# Fitting a nanobody to the UPF0235 protein DRQ63_06755

How can a binder cover greasy side chains while satisfying the backbone groups and charges around them? That is the problem posed by this site on UPF0235 protein DRQ63_06755, from a Gammaproteobacteria bacterium, where leucines, valines and a tryptophan lie beside an available strand edge and charged residues. All structures and outcomes here are unverified predictions from a structural model, not measurements.

Target sequence: MHRELPVTQKLLIAVRVSPRGSRSEIVGVKDGRLRIKTTAPPADGNANKDVIRQLAKAFKVPPSRVALKKGATGRNKTFLIDSPQVVPDWVREVVPGGGSPGPGS

Starting nanobody: QVQLQESGGGLVQPGGSLRLSCAASGTDFSRTSFGWYRQAPGKERELVASIFSNGFTIYAESVEGRFTISRDNVKNTLYLQMNSLKPEDTAMYYCRDQRSGSWGQGTQVTVSS

Here is the predicted structure of the unmutated complex.
Amino acid sequence: MHRELPVTQKLLIAVRVSPRGSRSEIVGVKDGRLRIKTTAPPADGNANKDVIRQLAKAFKVPPSRVALKKGATGRNKTFLIDSPQVVPDWVREVVPGGGSPGPGS
Amino acid sequence: QVQLQESGGGLVQPGGSLRLSCAASGTDFSRTSFGWYRQAPGKERELVASIFSNGFTIYAESVEGRFTISRDNVKNTLYLQMNSLKPEDTAMYYCRDQRSGSWGQGTQVTVSS
């Protein structure tokens, strides 16, 4: 079995939080940052918790392995992911080849 | 068949810099994500940095602010610029095609204590 990541690998993820708030989702990449929508107010600790939950799901780790490192009150944030087993392939999920992300359509 | 060839390793003093290259063939380079990994003797291979086809980058905490991953889609070449090198950066460095899972042969980086 090949190993892509060591058990104790720690990765930093640069994020830009979108405060528009209709739903929580990872929506794309811009300026080297992962764009994440949240339903919570932008400066609220609940927005950070929502982003943590979304990153934990994407990296398939418990939320306790995701921590905010930089940008507690701003939209530009850096999160630490502790011991993810894989790096998600976001090319298909967040930058559509020919469709819009995320409308109910 | 994906083929990956690393180069640019060597011996440097602490605080020095190196630039690694990885020439890729047999892959749709511009639509493929790549990573740099390293393995020190007696340790497991670890991700150093990854770059996605859309330009998103991820770094290991241990190299943040010192290393920069980049790609040249015309030359089908992946790069790792390593600045402020430390003895703990000593390792064999590998590039990886993240779509196919293919590895290069590796290039040795040694940072003299």

Numbering is sequential along each chain, with no antibody scheme. Every mutation is in the binder, and each design is compared with the template, the best design so far.

Initially, the binder's CDR2 loop packs Phe52, Asn54, Phe56 and Ile58 against the target, while Tyr59 pairs with the strand edge. Framework Glu44, Glu61 and Glu64 form salt bridges with target Arg3, Lys69 and Lys70, respectively.

## Design 1: Ile58→Pro + Tyr59→Arg + Arg96→Phe

Problem: What is the likely effect of these mutations?

Solution: Likely a large loss in binding, so the template stays. Ile58 normally packs against target Leu11, Ile13 and Phe59, and binder Tyr59 makes a backbone hydrogen bond with target Leu12. Proline may distort this stretch, while Phe96 cannot replace the CDR3 salt bridge to target Glu4. No reliable pose emerges.

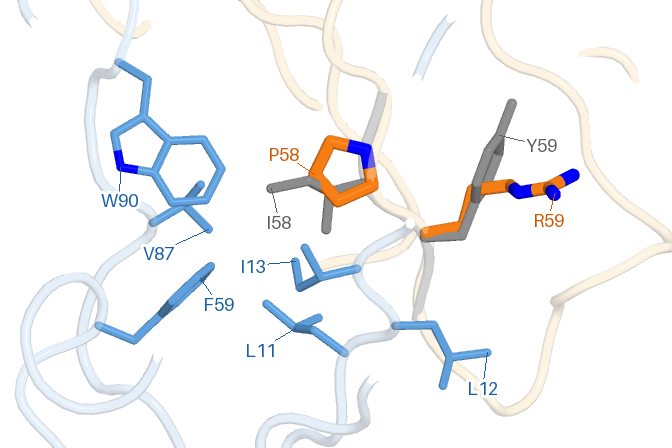
Ile58→Pro + Tyr59→Arg overlaid on the template's pose near target Leu11, Leu12 and Ile13, with old side chains gray, new ones orange and target residues blue. Each close-up shows one of several predicted models, with close polar atoms joined by dashes; some don't hold up in repeat predictions, and the text doesn't count them.

## Design 2: Phe56→Met + Tyr59→Phe + Arg96→Thr

Problem: Is predicted binding enhanced by this variant?

Solution: No, it is predicted to diminish. Phe56 lies against target Val29, Gly32, Arg33, Leu34 and Trp90. Flexible methionine keeps the hydrophobic partners and adds Ile13, but loses Gly32 and Arg33. Position 59 retains its backbone bond, Thr96 forfeits the salt bridge, and binder Glu46 leaves target Pro6. Any of these losses could matter.

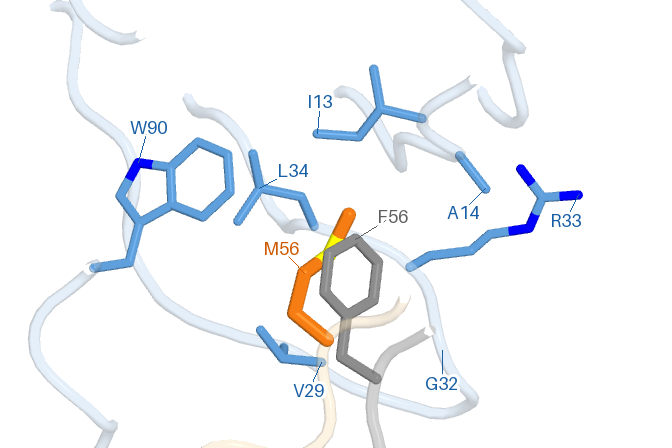
Phe56→Met among target Ile13, Val29, Leu34 and Trp90.

## Design 3: Ile58→Arg + Tyr59→Asn + Arg96→Lys

Problem: Could this combination boost the binder's predicted hold?

Solution: No, it likely weakens binding sharply, and the pose becomes uncertain. Lys96 conserves the charge facing target Glu4, but Arg58 brings a charge to a hydrophobic patch, where shedding water would probably be costly.

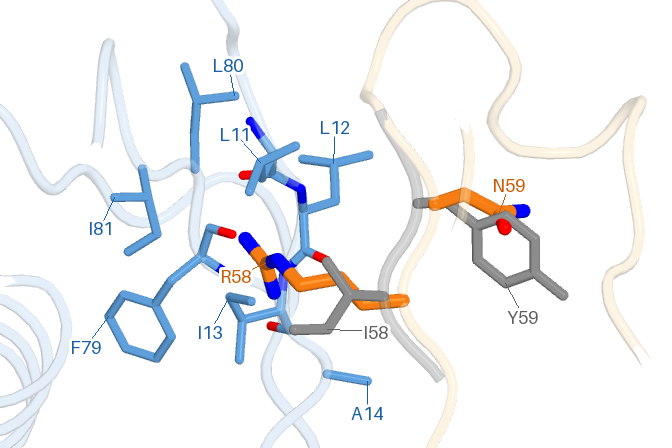
Ile58→Arg + Tyr59→Asn overlaid on the template's pose near target Leu11, Leu12 and Ile13.

## Design 4: Arg31→Glu + Thr32→Ser + Phe56→Ser

Problem: Is this a predicted gain-of-affinity combination?

Solution: No, predicted affinity falls steeply, with no dependable pose. CDR1 residues 31 and 32 have no lasting target contact in the template. Suspicion therefore falls on Ser56, which is too small and polar to replace a ring covering target Val29, Leu34 and Trp90.

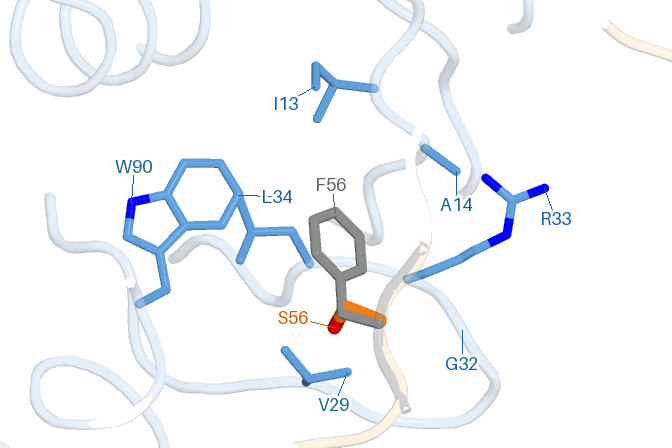
Phe56→Ser overlaid on the template's pose near target Val29, Leu34 and Trp90.

## Design 5: Phe52→Val + Ser53→Glu + Phe56→Lys

Problem: Identify the expected impact on binding strength.

Solution: Expected strength drops greatly, and the binder cannot be placed reliably. Phe52 rests on target Asp89 and Val91, and Ser53 grazes Val91. Removing two rings and adding two charges plausibly spoils the loop's hydrophobic fit.

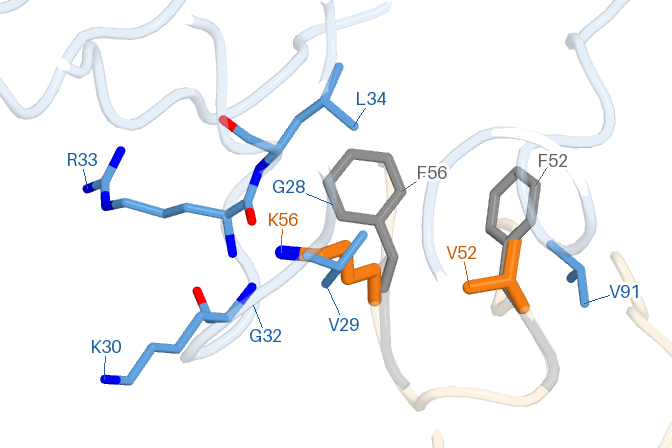
Phe52→Val + Phe56→Lys overlaid on the template's pose near target Val29, Leu34 and Val91.

## Design 6: Asn54→Leu + Phe56→Tyr + Tyr59→Val

Problem: Are these mutations likely to make the binder stickier?

Solution: No, likely far less sticky, with no trustworthy pose. Leucine looks compatible with target Val29, which Asn54 touches. Tyr56, however, adds a hydroxyl that may lack a partner among the hydrophobic side chains.

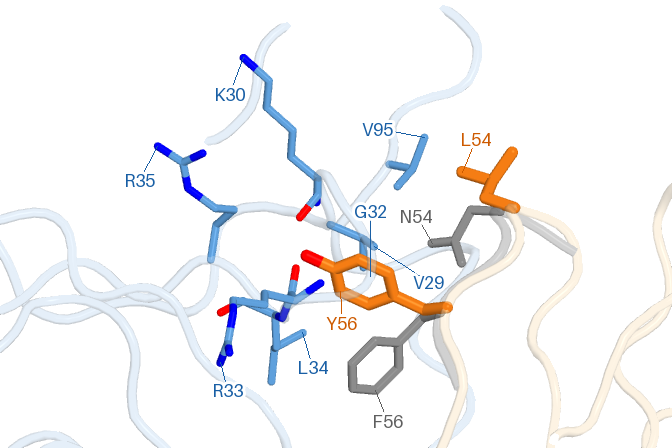
Asn54→Leu + Phe56→Tyr overlaid on the template's pose near target Val29, Arg33 and Leu34.

## Design 7: Asn54→Glu + Ile58→Pro + Arg96→Trp

Problem: What effect is this set likely to have?

Solution: Likely a severe loss in binding, leaving the pose unresolved. Glu54 puts a charge by target Val29, Trp96 cannot form the salt bridge, and Pro58 again removes a branched side chain and a backbone NH. Each could contribute.

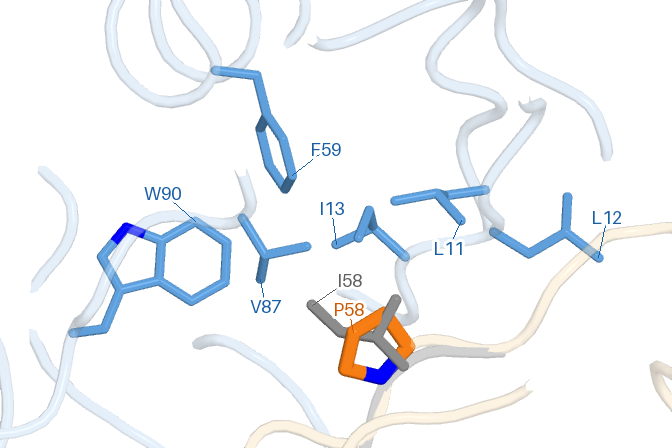
Ile58→Pro overlaid on the template's pose near target Leu11, Ile13 and Phe59.

## Design 8: Asn54→Lys + Phe56→Trp + Tyr59→Ser

Problem: Does this variant enhance modelled binding?

Solution: No, modelled binding is diminished. Lys54 still touches target Val29, and Ser59 keeps the backbone bond. Trp56 trades target Gly32 for Ile13 and hydrogen-bonds to the Ala14 backbone. Meanwhile, binder Ile58 exchanges target Leu11 for Val87, so the larger ring may disturb neighboring packing. An added hydrogen bond does not guarantee improvement.

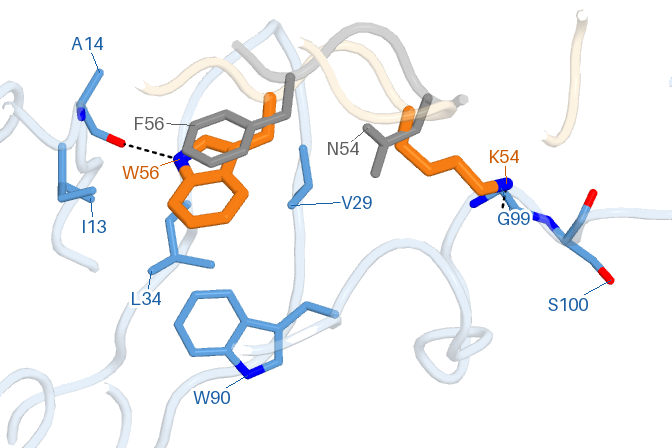
Asn54→Lys + Phe56→Trp among target Ile13, Ala14, Val29 and Trp90.

## Design 9: Phe52→Trp + Phe56→Tyr + Arg96→Asn

Problem: Could these changes strengthen predicted binding?

Solution: No, they likely reduce it greatly, and no convincing complex forms in the model. Both CDR2 positions stay aromatic, but larger rings with polar groups may not fit where phenylalanine does. Asn96 also removes the charge facing target Glu4.

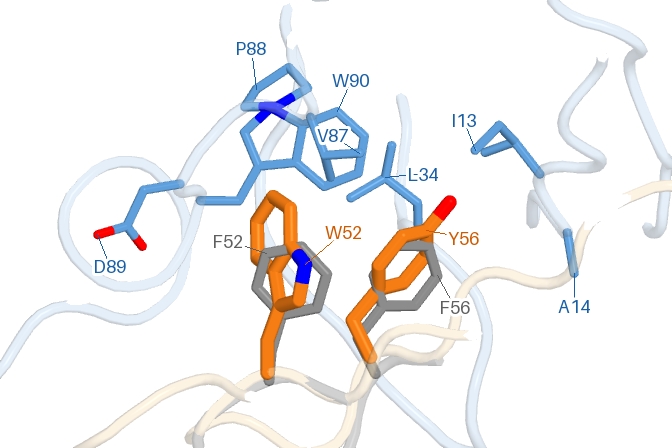
Phe52→Trp + Phe56→Tyr overlaid on the template's pose near target Leu34, Asp89 and Trp90.

## Design 10: Phe52→Trp + Ile58→Tyr + Tyr59→Ala

Problem: Do these substitutions bring a predicted gain in affinity?

Solution: No, predicted affinity is much lower and the pose is uncertain. Alanine can still make a backbone bond, but Tyr58 may crowd target Leu11 and Ile13 while Trp52 adds further bulk.

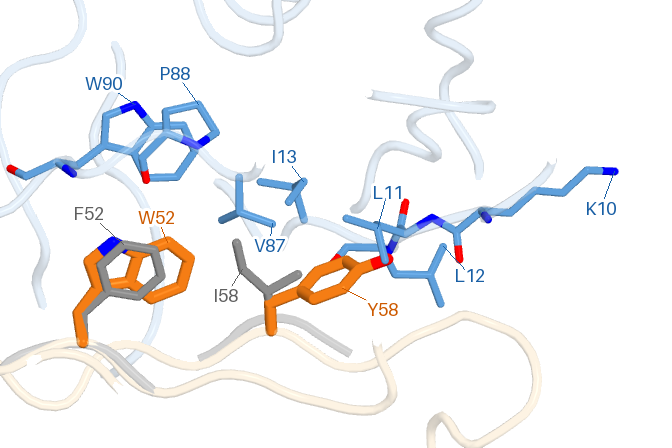
Phe52→Trp + Ile58→Tyr overlaid on the template's pose near target Leu11, Ile13 and Trp90.

## Design 11: Phe56→Trp + Ile58→Phe + Arg96→His

Problem: Identify how modelled binding strength responds.

Solution: Modelled strength decreases sharply, without a settled pose. Trp56 is accommodated in design 8, which points toward its new companions. Phe58 may overfill the space by target Ile13, and mostly neutral histidine is a poor partner for target Glu4.

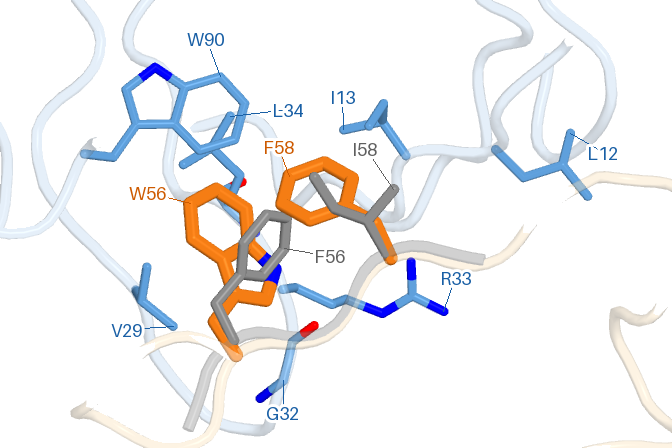
Phe56→Trp + Ile58→Phe overlaid on the template's pose near target Ile13, Leu34 and Trp90.

## Design 12: Asn54→Val + Tyr59→Leu + Arg96→Asn

Problem: Is this variant likely to be stickier?

Solution: No, likely less sticky. Val54 keeps target Val29 and adds Val95, while Leu59 preserves the backbone bond. Binder Phe56 and Glu44 gain target Ile13 and Val7, respectively, though Glu46 loses Pro6. Asn96 trades the salt bridge for a hydrogen bond to target Arg3, which may outweigh the extra packing.

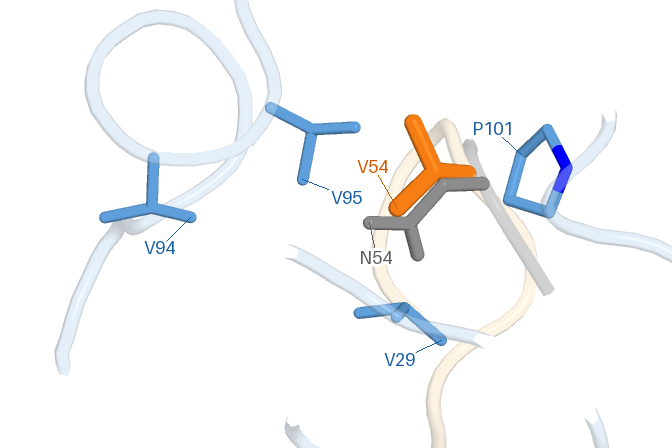
Asn54→Val beside target Val29 and Val95.

## Design 13: Phe52→Ser + Ile58→Leu + Arg96→Phe

Problem: What is the likely result of this combination?

Solution: Likely a large loss in binding, with no credible pose. Ser52 gives up the ring against target Val91, and Phe96 gives up the charge. Leucine branches differently from isoleucine, but its own effect cannot be separated here.

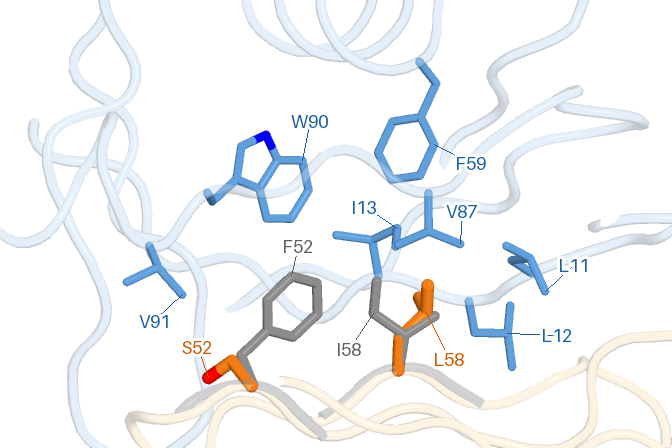
Phe52→Ser + Ile58→Leu overlaid on the template's pose near target Leu11, Ile13 and Val91.

## Design 14: Ser33→Met + Phe52→Trp + Asn54→Tyr

Problem: Is computed binding enhanced by these mutations?

Solution: No, computed binding is greatly diminished and the placement is unreliable. Ser33 has no stable target contact to lose. All three side chains grow, so crowding is possible, notably where position 52 meets target Asp89 and Val91.

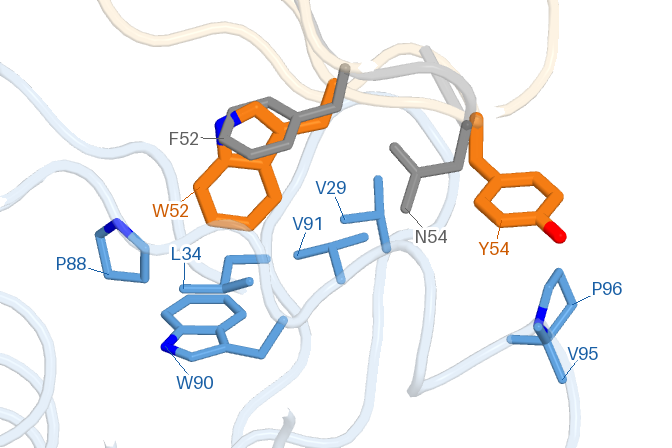
Phe52→Trp + Asn54→Tyr near target Val29, Trp90 and Val91.

## Design 15: Phe52→Met + Ser53→Ala + Phe56→Arg

Problem: Could this set boost predicted binding?

Solution: No, it likely reduces binding severely, and no pose is well supported. Met52 stays nonpolar but loses the flat ring. Arg56 places a charge among hydrophobic residues and near target Arg33, probably a poor match on both counts.

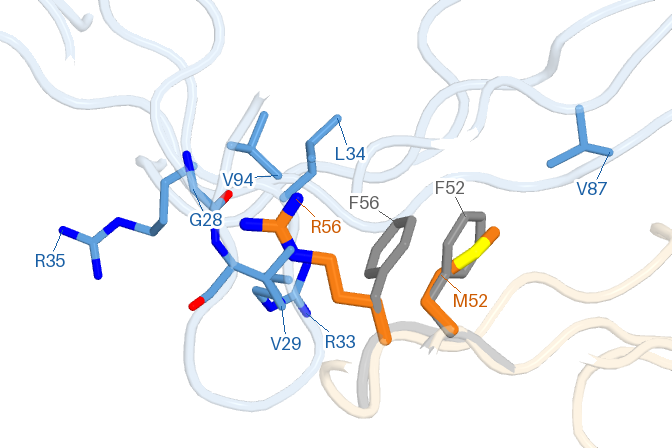
Phe52→Met + Phe56→Arg overlaid on the template's pose near target Val29, Arg33 and Leu34.

## Design 16: Ser33→Lys + Asn54→Phe + Tyr59→Phe

Problem: Is this variant a predicted gain in affinity?

Solution: Yes, predicted affinity improves, and this becomes the template. Unlike Ser33, Lys33 reaches the target, packing on Val87 and hydrogen-bonding to the backbone of Val87 and Pro88. Phe54 extends the contact with target Val29 to Trp90, Val94 and Pro96. Binder Phe59 keeps the backbone bond, while Phe52 loses target Val91. The new contacts at 33 and 54 plausibly explain the gain, though neither is isolated.

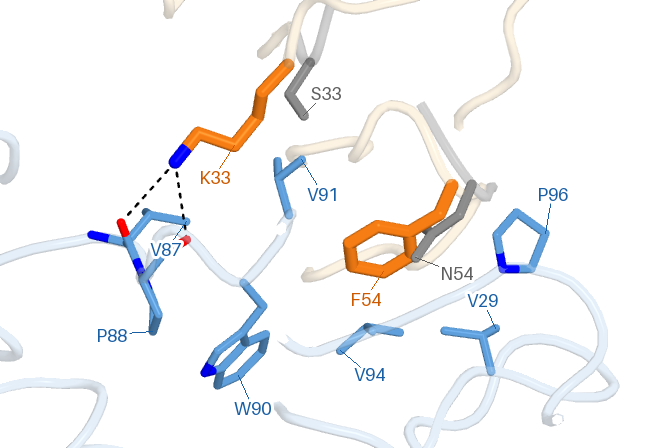
Ser33→Lys + Asn54→Phe among target Val29, Val87, Pro88 and Trp90.

## Design 17: Ser50→Arg + Phe52→Pro + Phe59→Tyr

Problem: Identify the predicted impact on the new template.

Solution: Predicted binding strength falls steeply and the pose becomes doubtful, so design 16 stays. There, Ser50 only brushes target Val87, and Phe52 covers Val87, Pro88 and Trp90. Arginine may be too long, and proline removes the aromatic ring and may bend CDR2. Tyr59 merely restores the starting residue.

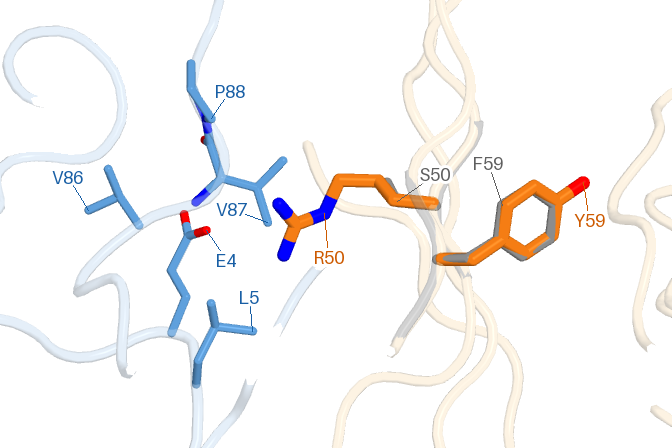
Ser50→Arg + Phe59→Tyr overlaid on the template's pose near target Glu4, Val87 and Pro88.

## Design 18: Phe52→Trp + Ser53→Ala + Phe56→Tyr

Problem: Are these changes likely to make the binder stickier?

Solution: No, likely much less sticky, with no clear pose. Template Phe56 sits against target Ile13, Val29, Arg33, Leu34 and Trp90. As in design 9, pairing Trp52 with Tyr56 may introduce bulk and polarity that this surface cannot accommodate.

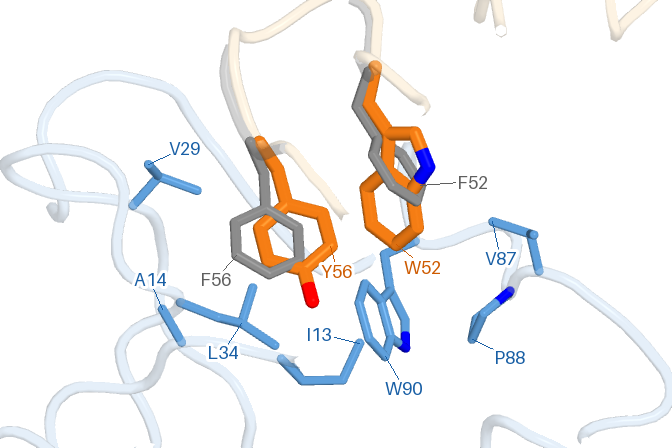
Phe52→Trp + Phe56→Tyr overlaid on the template's pose near target Ile13, Val87 and Trp90.

## Design 19: Lys33→Ser + Phe54→Thr + Phe59→Tyr

Problem: What is the likely effect of this variant?

Solution: Likely a gain in binding, making it the template. The pose shifts. Ser33 gives up lysine's hydrogen bonds and only skims target Glu4 and Arg92, while Tyr59 keeps the backbone bond. Thr54 retains target Val29, trades Trp90, Val94 and Pro96 for Val91 and Glu93, and hydrogen-bonds to the Val91 backbone. Threonine's methyl and hydroxyl seem suited to this mixed surface.

Binder Ser53 gains a hydrogen bond to the backbone of target Arg92, and Phe52 moves from Pro88 and Trp90 to Arg92. Framework Leu47 exchanges target Leu5 for Pro6.

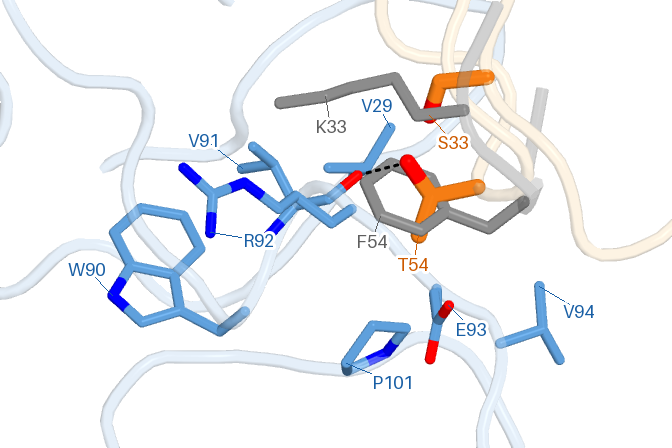
Lys33→Ser + Phe54→Thr near target Val29, Val91, Arg92 and Glu93.

## The resulting design

Design 19 is the best overall, with a confidently modelled interface and far better predicted binding than the start. Because positions 33 and 59 have reverted, that whole difference comes from Asn54→Thr.

Final sequence: QVQLQESGGGLVQPGGSLRLSCAASGTDFSRTSFGWYRQAPGKERELVASIFSTGFTIYAESVEGRFTISRDNVKNTLYLQMNSLKPEDTAMYYCRDQRSGSWGQGTQVTVSS

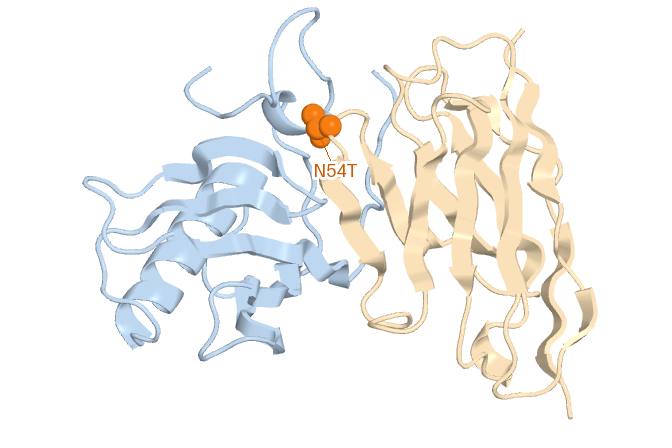
The final complex, with the target pale blue, the binder pale orange and the side chain that differs from the start as orange spheres.

## What this target wants

The predictions favor a hydrophobic CDR2 core: Phe52 against target Val87 and Arg92, Phe56 against target Ile13, Val29, Leu34, Phe59 and Val91, and Ile58 against target Leu11 and Ile13. Every design altering one of these three fares worse, although always alongside other mutations.

At position 54 they favor threonine, a small side chain that both packs and hydrogen-bonds, with neighboring Ser53 bonding to the target's Arg92 backbone. Position 59 contributes through its backbone, and several side chains preserve its bond to target Leu12.

Around the core, the favored design pairs binder Glu61, Glu64 and Arg99 with target Lys69, Lys70 and Glu93, respectively. It also keeps Arg96, now bonded to the backbone of target Arg3; no design replacing it improves.

The predictions argue against charges or small polar residues in the core, proline at 52 or 58, and bigger rings at 52, 56 or 58.